# Nanobody swaps against a Burkholderiales ABM domain-containing protein

The target was an ABM domain-containing protein from Burkholderiales: MIRVIYRWRVDPERAEEFAAAWREVTRHIQQACPDARGSVLLKSQLDAHVYLAVARWDSIDAWRDSREAEDLVPAPLVERMRAAAGGPASYEIFDELPDWAPH

The starting nanobody, numbered sequentially rather than by an antibody scheme, was: QVQLVESGGGLVQAGGSLRLSCAASGYIEDIVRMGWFRQAPGKEREGVAAMTVYSGKTLYADSVKGRFTISRDKGKNTVYLQMDSLKPEDTATYYCAARLDFIISPGGYQWGQGTQVTVSS

Here is the predicted structure of the unmutated complex.
């Protein structure tokens, strides 16, 4: 299991548009990629511009294959999300360490 | 920003060979696929060969299978197209292309300026 953490700086006036577009992008990925295990979008409590998406994947290879795939998400939807974000995301990839905490 | 610089084009007789090179520079970490397209006069641009960055999978147009080979220099951000058994119908402008990650850098294809390949009969 891995986590991919995406970080955007989003204009707060466009945040609802960004979040709606991100949700639709995530839905297409979930439908097309059986090894995608969901994502959550987080808004920073300390900086109103900062949003994180935390995606879970079975492996780094599964995630990499999805990035290389053709037409995984409709181009107009991706453009809507990018326009609302106002810039590119940064990201980092982590191995999920063992966790016994209740959930 | 990614810049792509092609080299290696030229004039060659049918049955000959050429090797094209494409060097990528700039913010190359967003590239997920590199490859070659070509466009002959009066025709649409068509895919020729592509290679995925992480998995190294290759894809070829049917018209070039067994004659063209895409490869990559792992220590440099350079892809190559070895073109063997060239035919007059291979005459075209050849473009290097890089496909960017659609989540991070949406809609982003980056193109080289192109290099001319002319195959005389």
């Amino acid at each position: 299991m891995i986590r991919v953490i995406y970080r955007w700086r989003v204009d707060p006036e466009r945040a609802e548009e960004f979040a709606a577009a991100w949700r639709e992008v995530t839905r297409h990925i979930q439908q097309a990629c059986p090894d995608a295990r969901g994502s959550v979008l987080l808004k920073s409590q300390l900086d109103a511009h900062v949003y994180l998406a935390v995606a879970r994947w079975d492996s780094i290879d599964a995630w990499r294959d999805s990035r290389e795939a053709e037409d995984l998400v409709p181009a107009p939807l991706v453009e809507r999300m990018r326009a609302a974000a106002g810039g590119p995301a940064s990201y980092e990839i982590f191995d999920e360490l063992p966790d016994w905490a209740p959930h | 920003q990614v810049q792509l610089v092609e080299s290696g084009g030229g004039l060659v007789q049918a049955g000959g060979s050429l090797r094209l090179s494409c060097a990528a520079s700039g913010y190359i970490e967003d590239i997920v696929r590199m490859g070659w397209f070509r466009q002959a006069p009066g025709k649409e641009r068509e895919g020729v060969a592509a290679m995925t960055v992480y998995s190294g999978k290759t894809l070829y147009a049917d018209s070039v299978k067994g004659r063209f080979t895409i490869s990559r220099d792992k220590g440099k951000n350079t892809v190559y197209l070895q073109m063997d058994s060239l035919k007059p119908e291979d005459t075209a402008t050849y473009y290097c292309a890089a496909r960017l990650d659609f989540i991070i850098s949406p809609g982003g294809y980056q193109w080289g300026q192109g290099t001319q390949v002319t195959v005389s009969s």

All structures and binding effects described here were predicted, and none was measured.

## The loops around target R67, E68 and E70

The mutant R99I, D101M, Y109N had far lower predicted affinity than the starting nanobody. In CDR3, R99 had hydrogen-bonded to the backbone of target R67, E68 and A69, D101 had salt-bridged target R67, and Y109 had grazed target E70. No reliable pose remained, plausibly because isoleucine and methionine cannot replace those polar bonds.

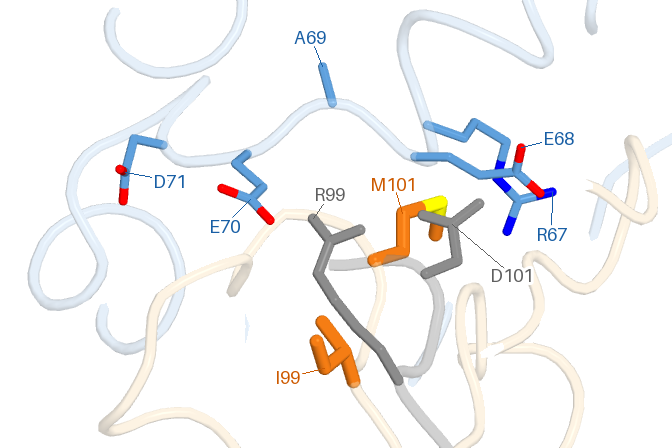
D101M and R99I near target R67, E68 and A69, with old side chains gray, new ones orange and target residues blue. In every panel, a dashed line is a polar contact in that particular model; the discussion ignores those that don't recur across predictions.

Predicted affinity was also far lower with R33G, Y54I and G107R, and the binder's placement became uncertain. Glycine removed the CDR1 side chain that salt-bridged target E70, while isoleucine replaced a CDR2 ring lying against target R64 and E68. G107 had made no consistent contact.

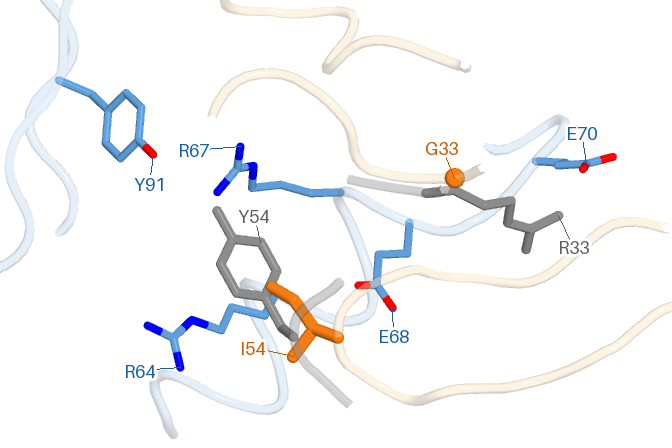
Y54I and R33G beside target R64, E68 and E70.

T52V, Y54L and G107F gave much lower predicted affinity, with no credible complex. T52 had rested against target E68, which also hydrogen-bonded to the backbone of Y54. Purely aliphatic side chains may suit this charged patch poorly, though the bulky F107 could also have interfered.

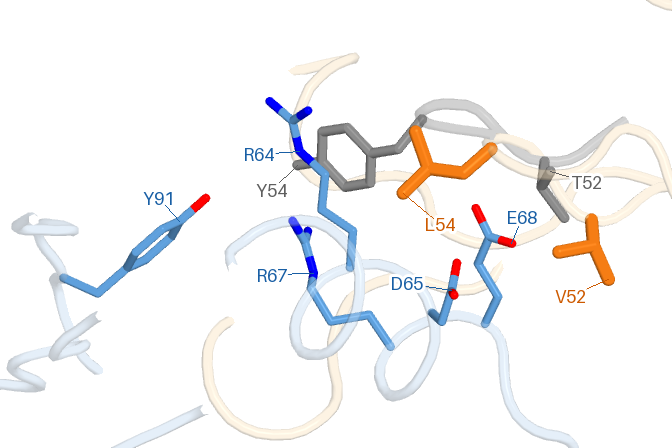
Y54L and T52V near target R64, D65 and E68.

With R33Y, Y54D and I104L, predicted affinity fell sharply and the pose was unresolved. Tyrosine lacked the charge that paired R33 with target E70, and aspartate probably repelled target E68. Leucine also reshaped a side chain that had leaned on target Y6 and Y91.

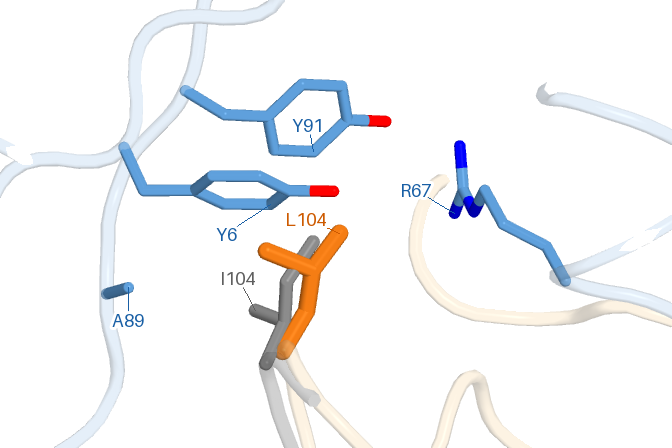
I104L overlaid on the parent pose near target Y6 and Y91.

Combining S55T, R99Y and I103V left predicted affinity far lower. S55 had bonded to target E68 through both backbone and hydroxyl, and I103 had touched target Y6. No dependable pose emerged. Losing R99's bonds to the target backbone was a plausible cause, but the two milder swaps were not tested separately.

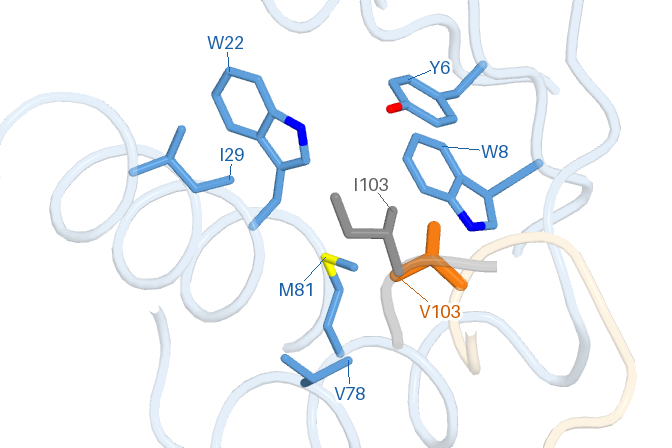
I103V among target Y6, W8, V78 and M81.

V53T, Y54F and G107T gave higher predicted affinity, and this mutant became the parent sequence. Positions 53 and 54 kept their backbone bonds to target E68, and phenylalanine covered target R64 and E68 as tyrosine had, suggesting that the hydroxyl was dispensable. T107 only brushed target R82. Such similar contacts did not explain the gain.

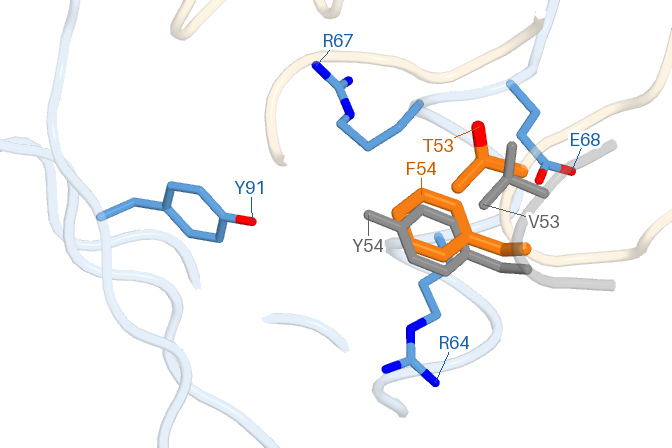
Y54F and V53T beside target R64, R67 and E68.

Against this new parent sequence, V32Y, R33T and S55P had far lower predicted affinity and no settled pose. Tyrosine may have crowded the space where V32 met target R67 and E68, and threonine could not salt-bridge target E70. Proline lacks both the backbone NH and the hydroxyl that serine offered target E68.

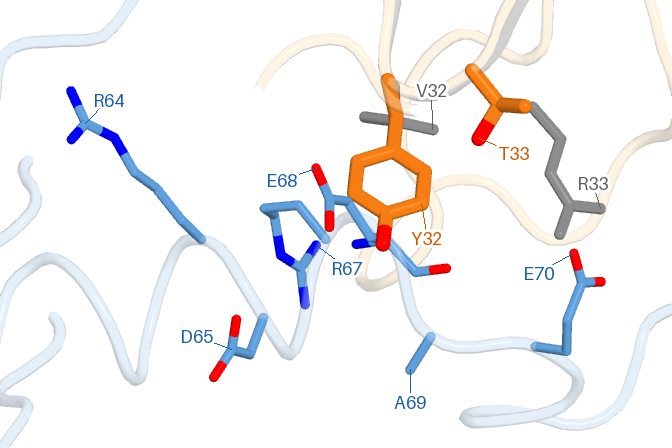
V32Y and R33T overlaid on the parent pose near target R67, E68 and E70.

## Target D65 and the surface under CDR3

Predicted affinity dropped steeply with S55R, F102L and P106G. R55 traded serine's side-chain bond to target E68 for a salt bridge with target D65. However, F102 had reached target V25, V73 and V78, whereas leucine kept only V78. Glycine gave up proline's contact with target P88 and may have loosened CDR3.

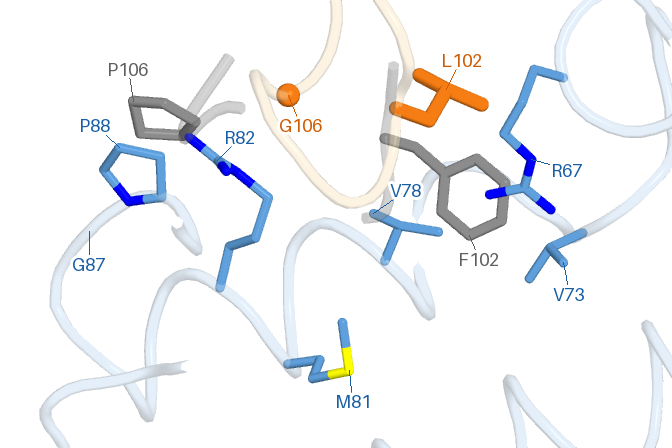
F102L and P106G near target V73, V78, R82 and P88.

S55R and F102L, now with I104V, produced higher predicted affinity, and all three were carried into the parent sequence. R55 again paired with target D65. In a shifted pose, L102 lay against target A75 and V78 and bonded through its backbone to target R82. V104 kept contact with target Y6 and Y91, and packed against target A89 in place of a backbone bond. Binder D30 gained bonds to target R67 and Y91, and T52 to target E68. The contrast with the preceding mutant pointed to keeping P106, adding V104, or both.

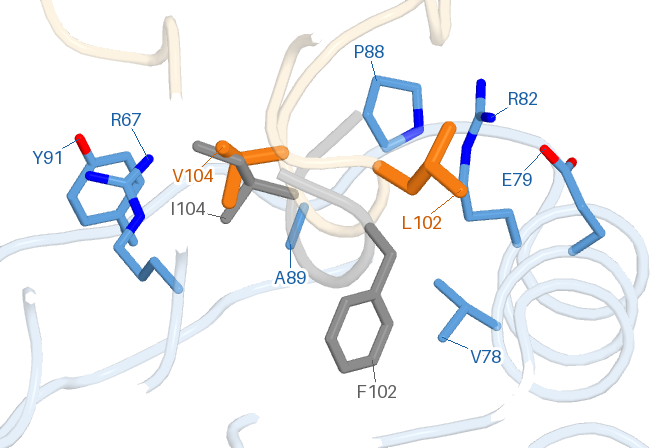
F102L and I104V near target V78, R82, A89 and Y91.

D30E, D101E and I103D made predicted affinity much lower than the updated parent's, leaving no trustworthy pose. Both original aspartates had salt-bridged target R67, and longer glutamates may have fitted that geometry poorly. I103D put a charge where isoleucine had nestled against target Y6 and M81, probably a costly place to shed water.

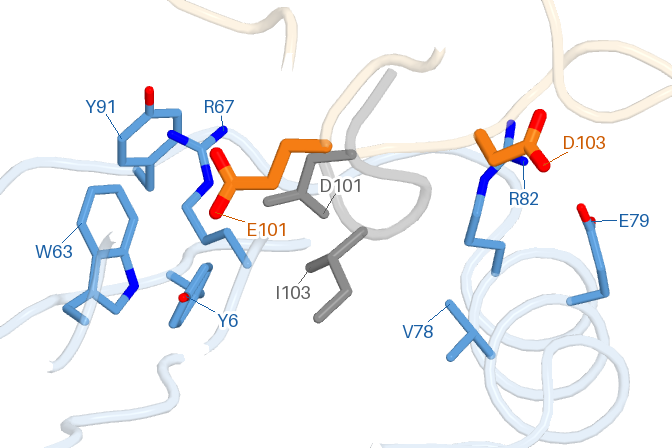
I103D and D101E overlaid on the parent pose near target Y6 and R67.

## The target helix from D61 to E68

The mutant V32H, F54Y, D101Y showed far lower predicted affinity and could not be placed reliably. V32 had fitted against target R67 and E68, and F54 against target D61, R64 and D65. New rings at 32 and 101 may have crowded target R67, which also lost D101 as a charge partner.

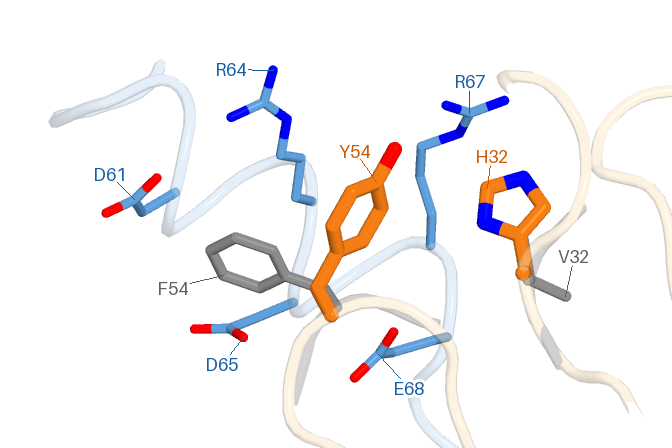
F54Y and V32H overlaid on the parent pose near target D61, R64 and R67.

For R55Y, D101L and L102I, predicted affinity was again far lower, without a convincing pose. The swaps removed the charges paired with target D65 and R67, a likely cause. Isoleucine's different branching may also have disturbed the fit against target A75 and V78.

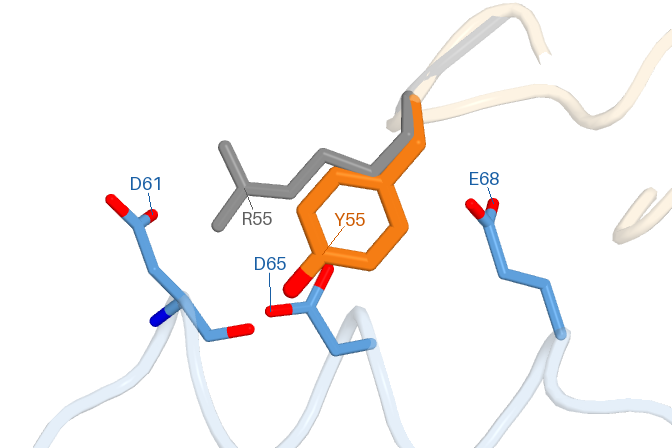
R55Y overlaid on the parent pose near target D61, D65 and E68.

T53V, F54Y and P106G lowered predicted affinity greatly. The backbone bonds to target E68 survived, and Y54 added a hydrogen bond to target D61. Yet positions 102 and 106 lost their backbone bonds to target R82, and D30 its salt bridge to target R67. New contacts from V104 and T107 evidently did not compensate, again suggesting that proline helped organize CDR3.

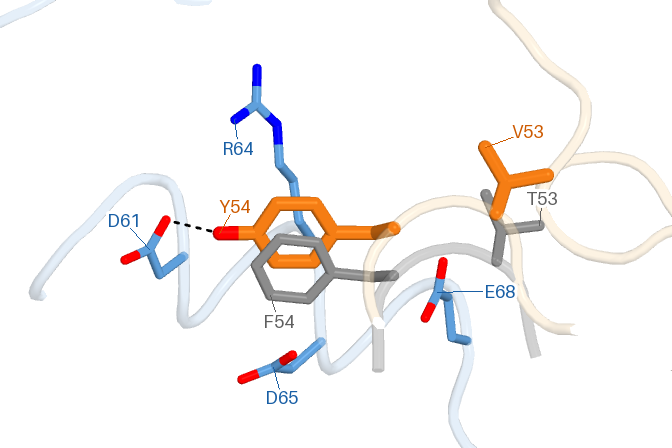
F54Y and T53V beside target D61, R64, D65 and E68.

## Target Y6, W8 and the helix bearing R82

Predicted affinity was lower with T52S, F54Y and I103M. Serine preserved threonine's contacts with target E68, and methionine added target W8 to Y6 and M81. Y54 left target D61 and D65 and bonded to target R67, while V104 lost its packing against target A89. Those losses may have outweighed methionine's longer reach.

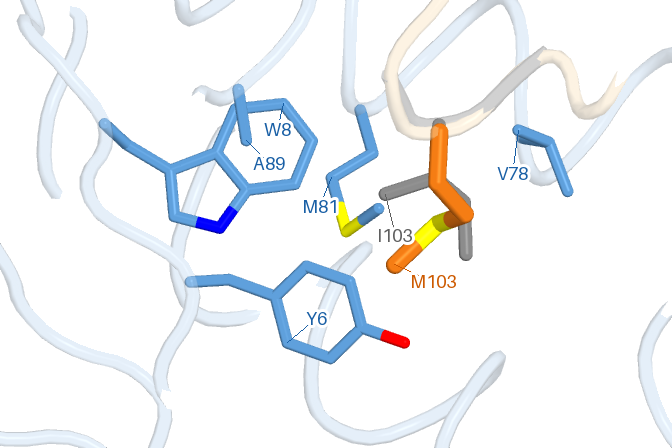
I103M among target Y6, W8 and M81.

T53K, L59K and S105M resulted in far lower predicted affinity and an ill-defined complex. T53 and S105 had bonded to target E68 and R82, respectively, through their backbones, and L59 had no lasting contact. Since the new residues retain those backbone groups, the contacts left the loss unexplained.

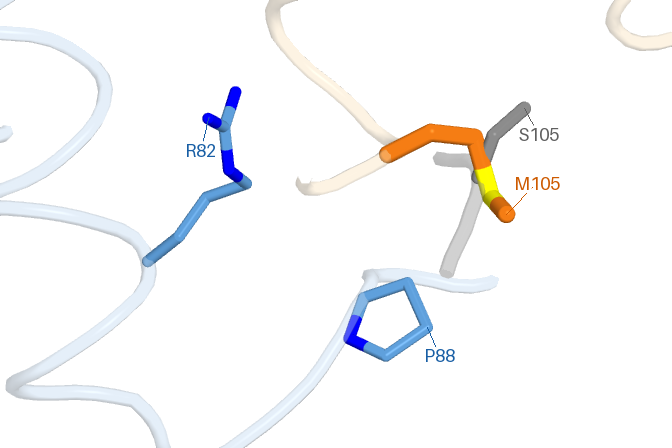
S105M near target R82 and P88.

After R55A, L102N and V104T, predicted affinity was much lower, and no clear pose was found. Alanine could not pair with target D65. The other swaps brought polar groups to positions that had met target A75 and V78, and target Y6, A89 and Y91, surfaces that probably prefer nonpolar partners.

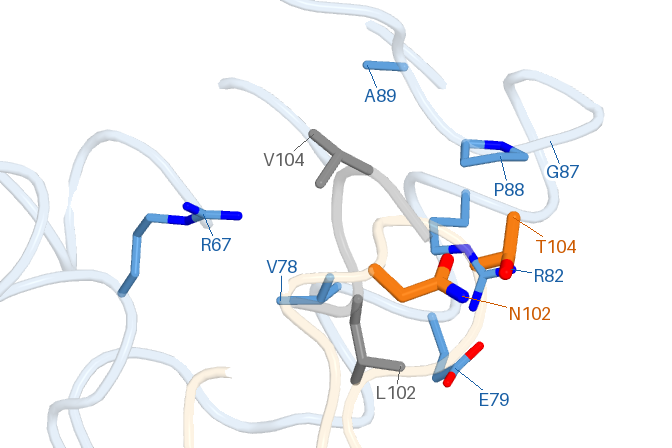
V104T and L102N overlaid on the parent pose near target V78, R82 and A89.

E29Q, L102W and I103W yielded far lower predicted affinity. Binder position 29 still only skimmed target R67. W102 spread across target V25, I29, R67, L72, V73 and V78, and W103 newly reached target W8 and V25. However, the pose moved, separating D30 from target R67 and Y91, and F54 from target D65. The large rings seemed to gain packing at the expense of the other loops.

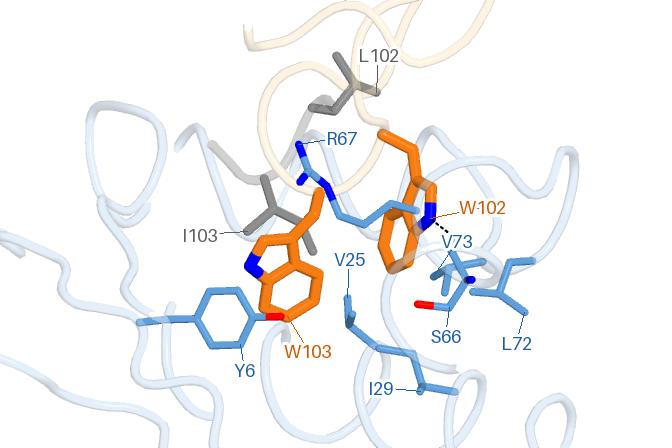
I103W and L102W among target Y6, V25, I29 and V73.

## The whole interface

The best design carried V53T, Y54F, S55R, F102L, I104V and G107T. Its predicted affinity was far higher than the starting nanobody's, and its interface was modelled with moderate confidence.

Its sequence was: QVQLVESGGGLVQAGGSLRLSCAASGYIEDIVRMGWFRQAPGKEREGVAAMTTFRGKTLYADSVKGRFTISRDKGKNTVYLQMDSLKPEDTATYYCAARLDLIVSPTGYQWGQGTQVTVSS

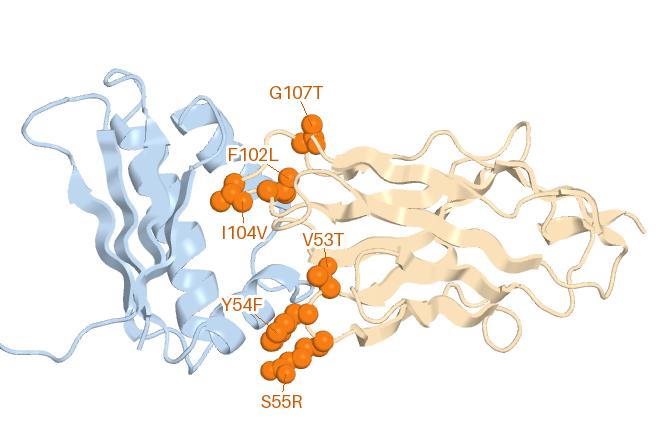
The final complex, with the target pale blue, the binder pale orange and the changed side chains as orange spheres.

Because swaps came in groups, preferences at single positions remain inferences. On the target's charged face, the predictions favored aspartates at binder 30 and 101 for target R67, with arginines at 33 for target E70 and at 55 for target D65. They also favored a compact V32, phenylalanine at 54, and a hydroxyl at 52 that joined the backbone of 53–55 in holding target E68.

In CDR3, they favored moderately sized nonpolar side chains: L102 against target A75 and V78, I103 against target Y6 and M81, and V104 against target Y6, A89 and Y91. S105 and P106 supplied backbone bonds to target R82. The predictions argued against removing the paired charges, placing glycine at 106, or putting polar residues or tryptophans into the 102–104 stretch.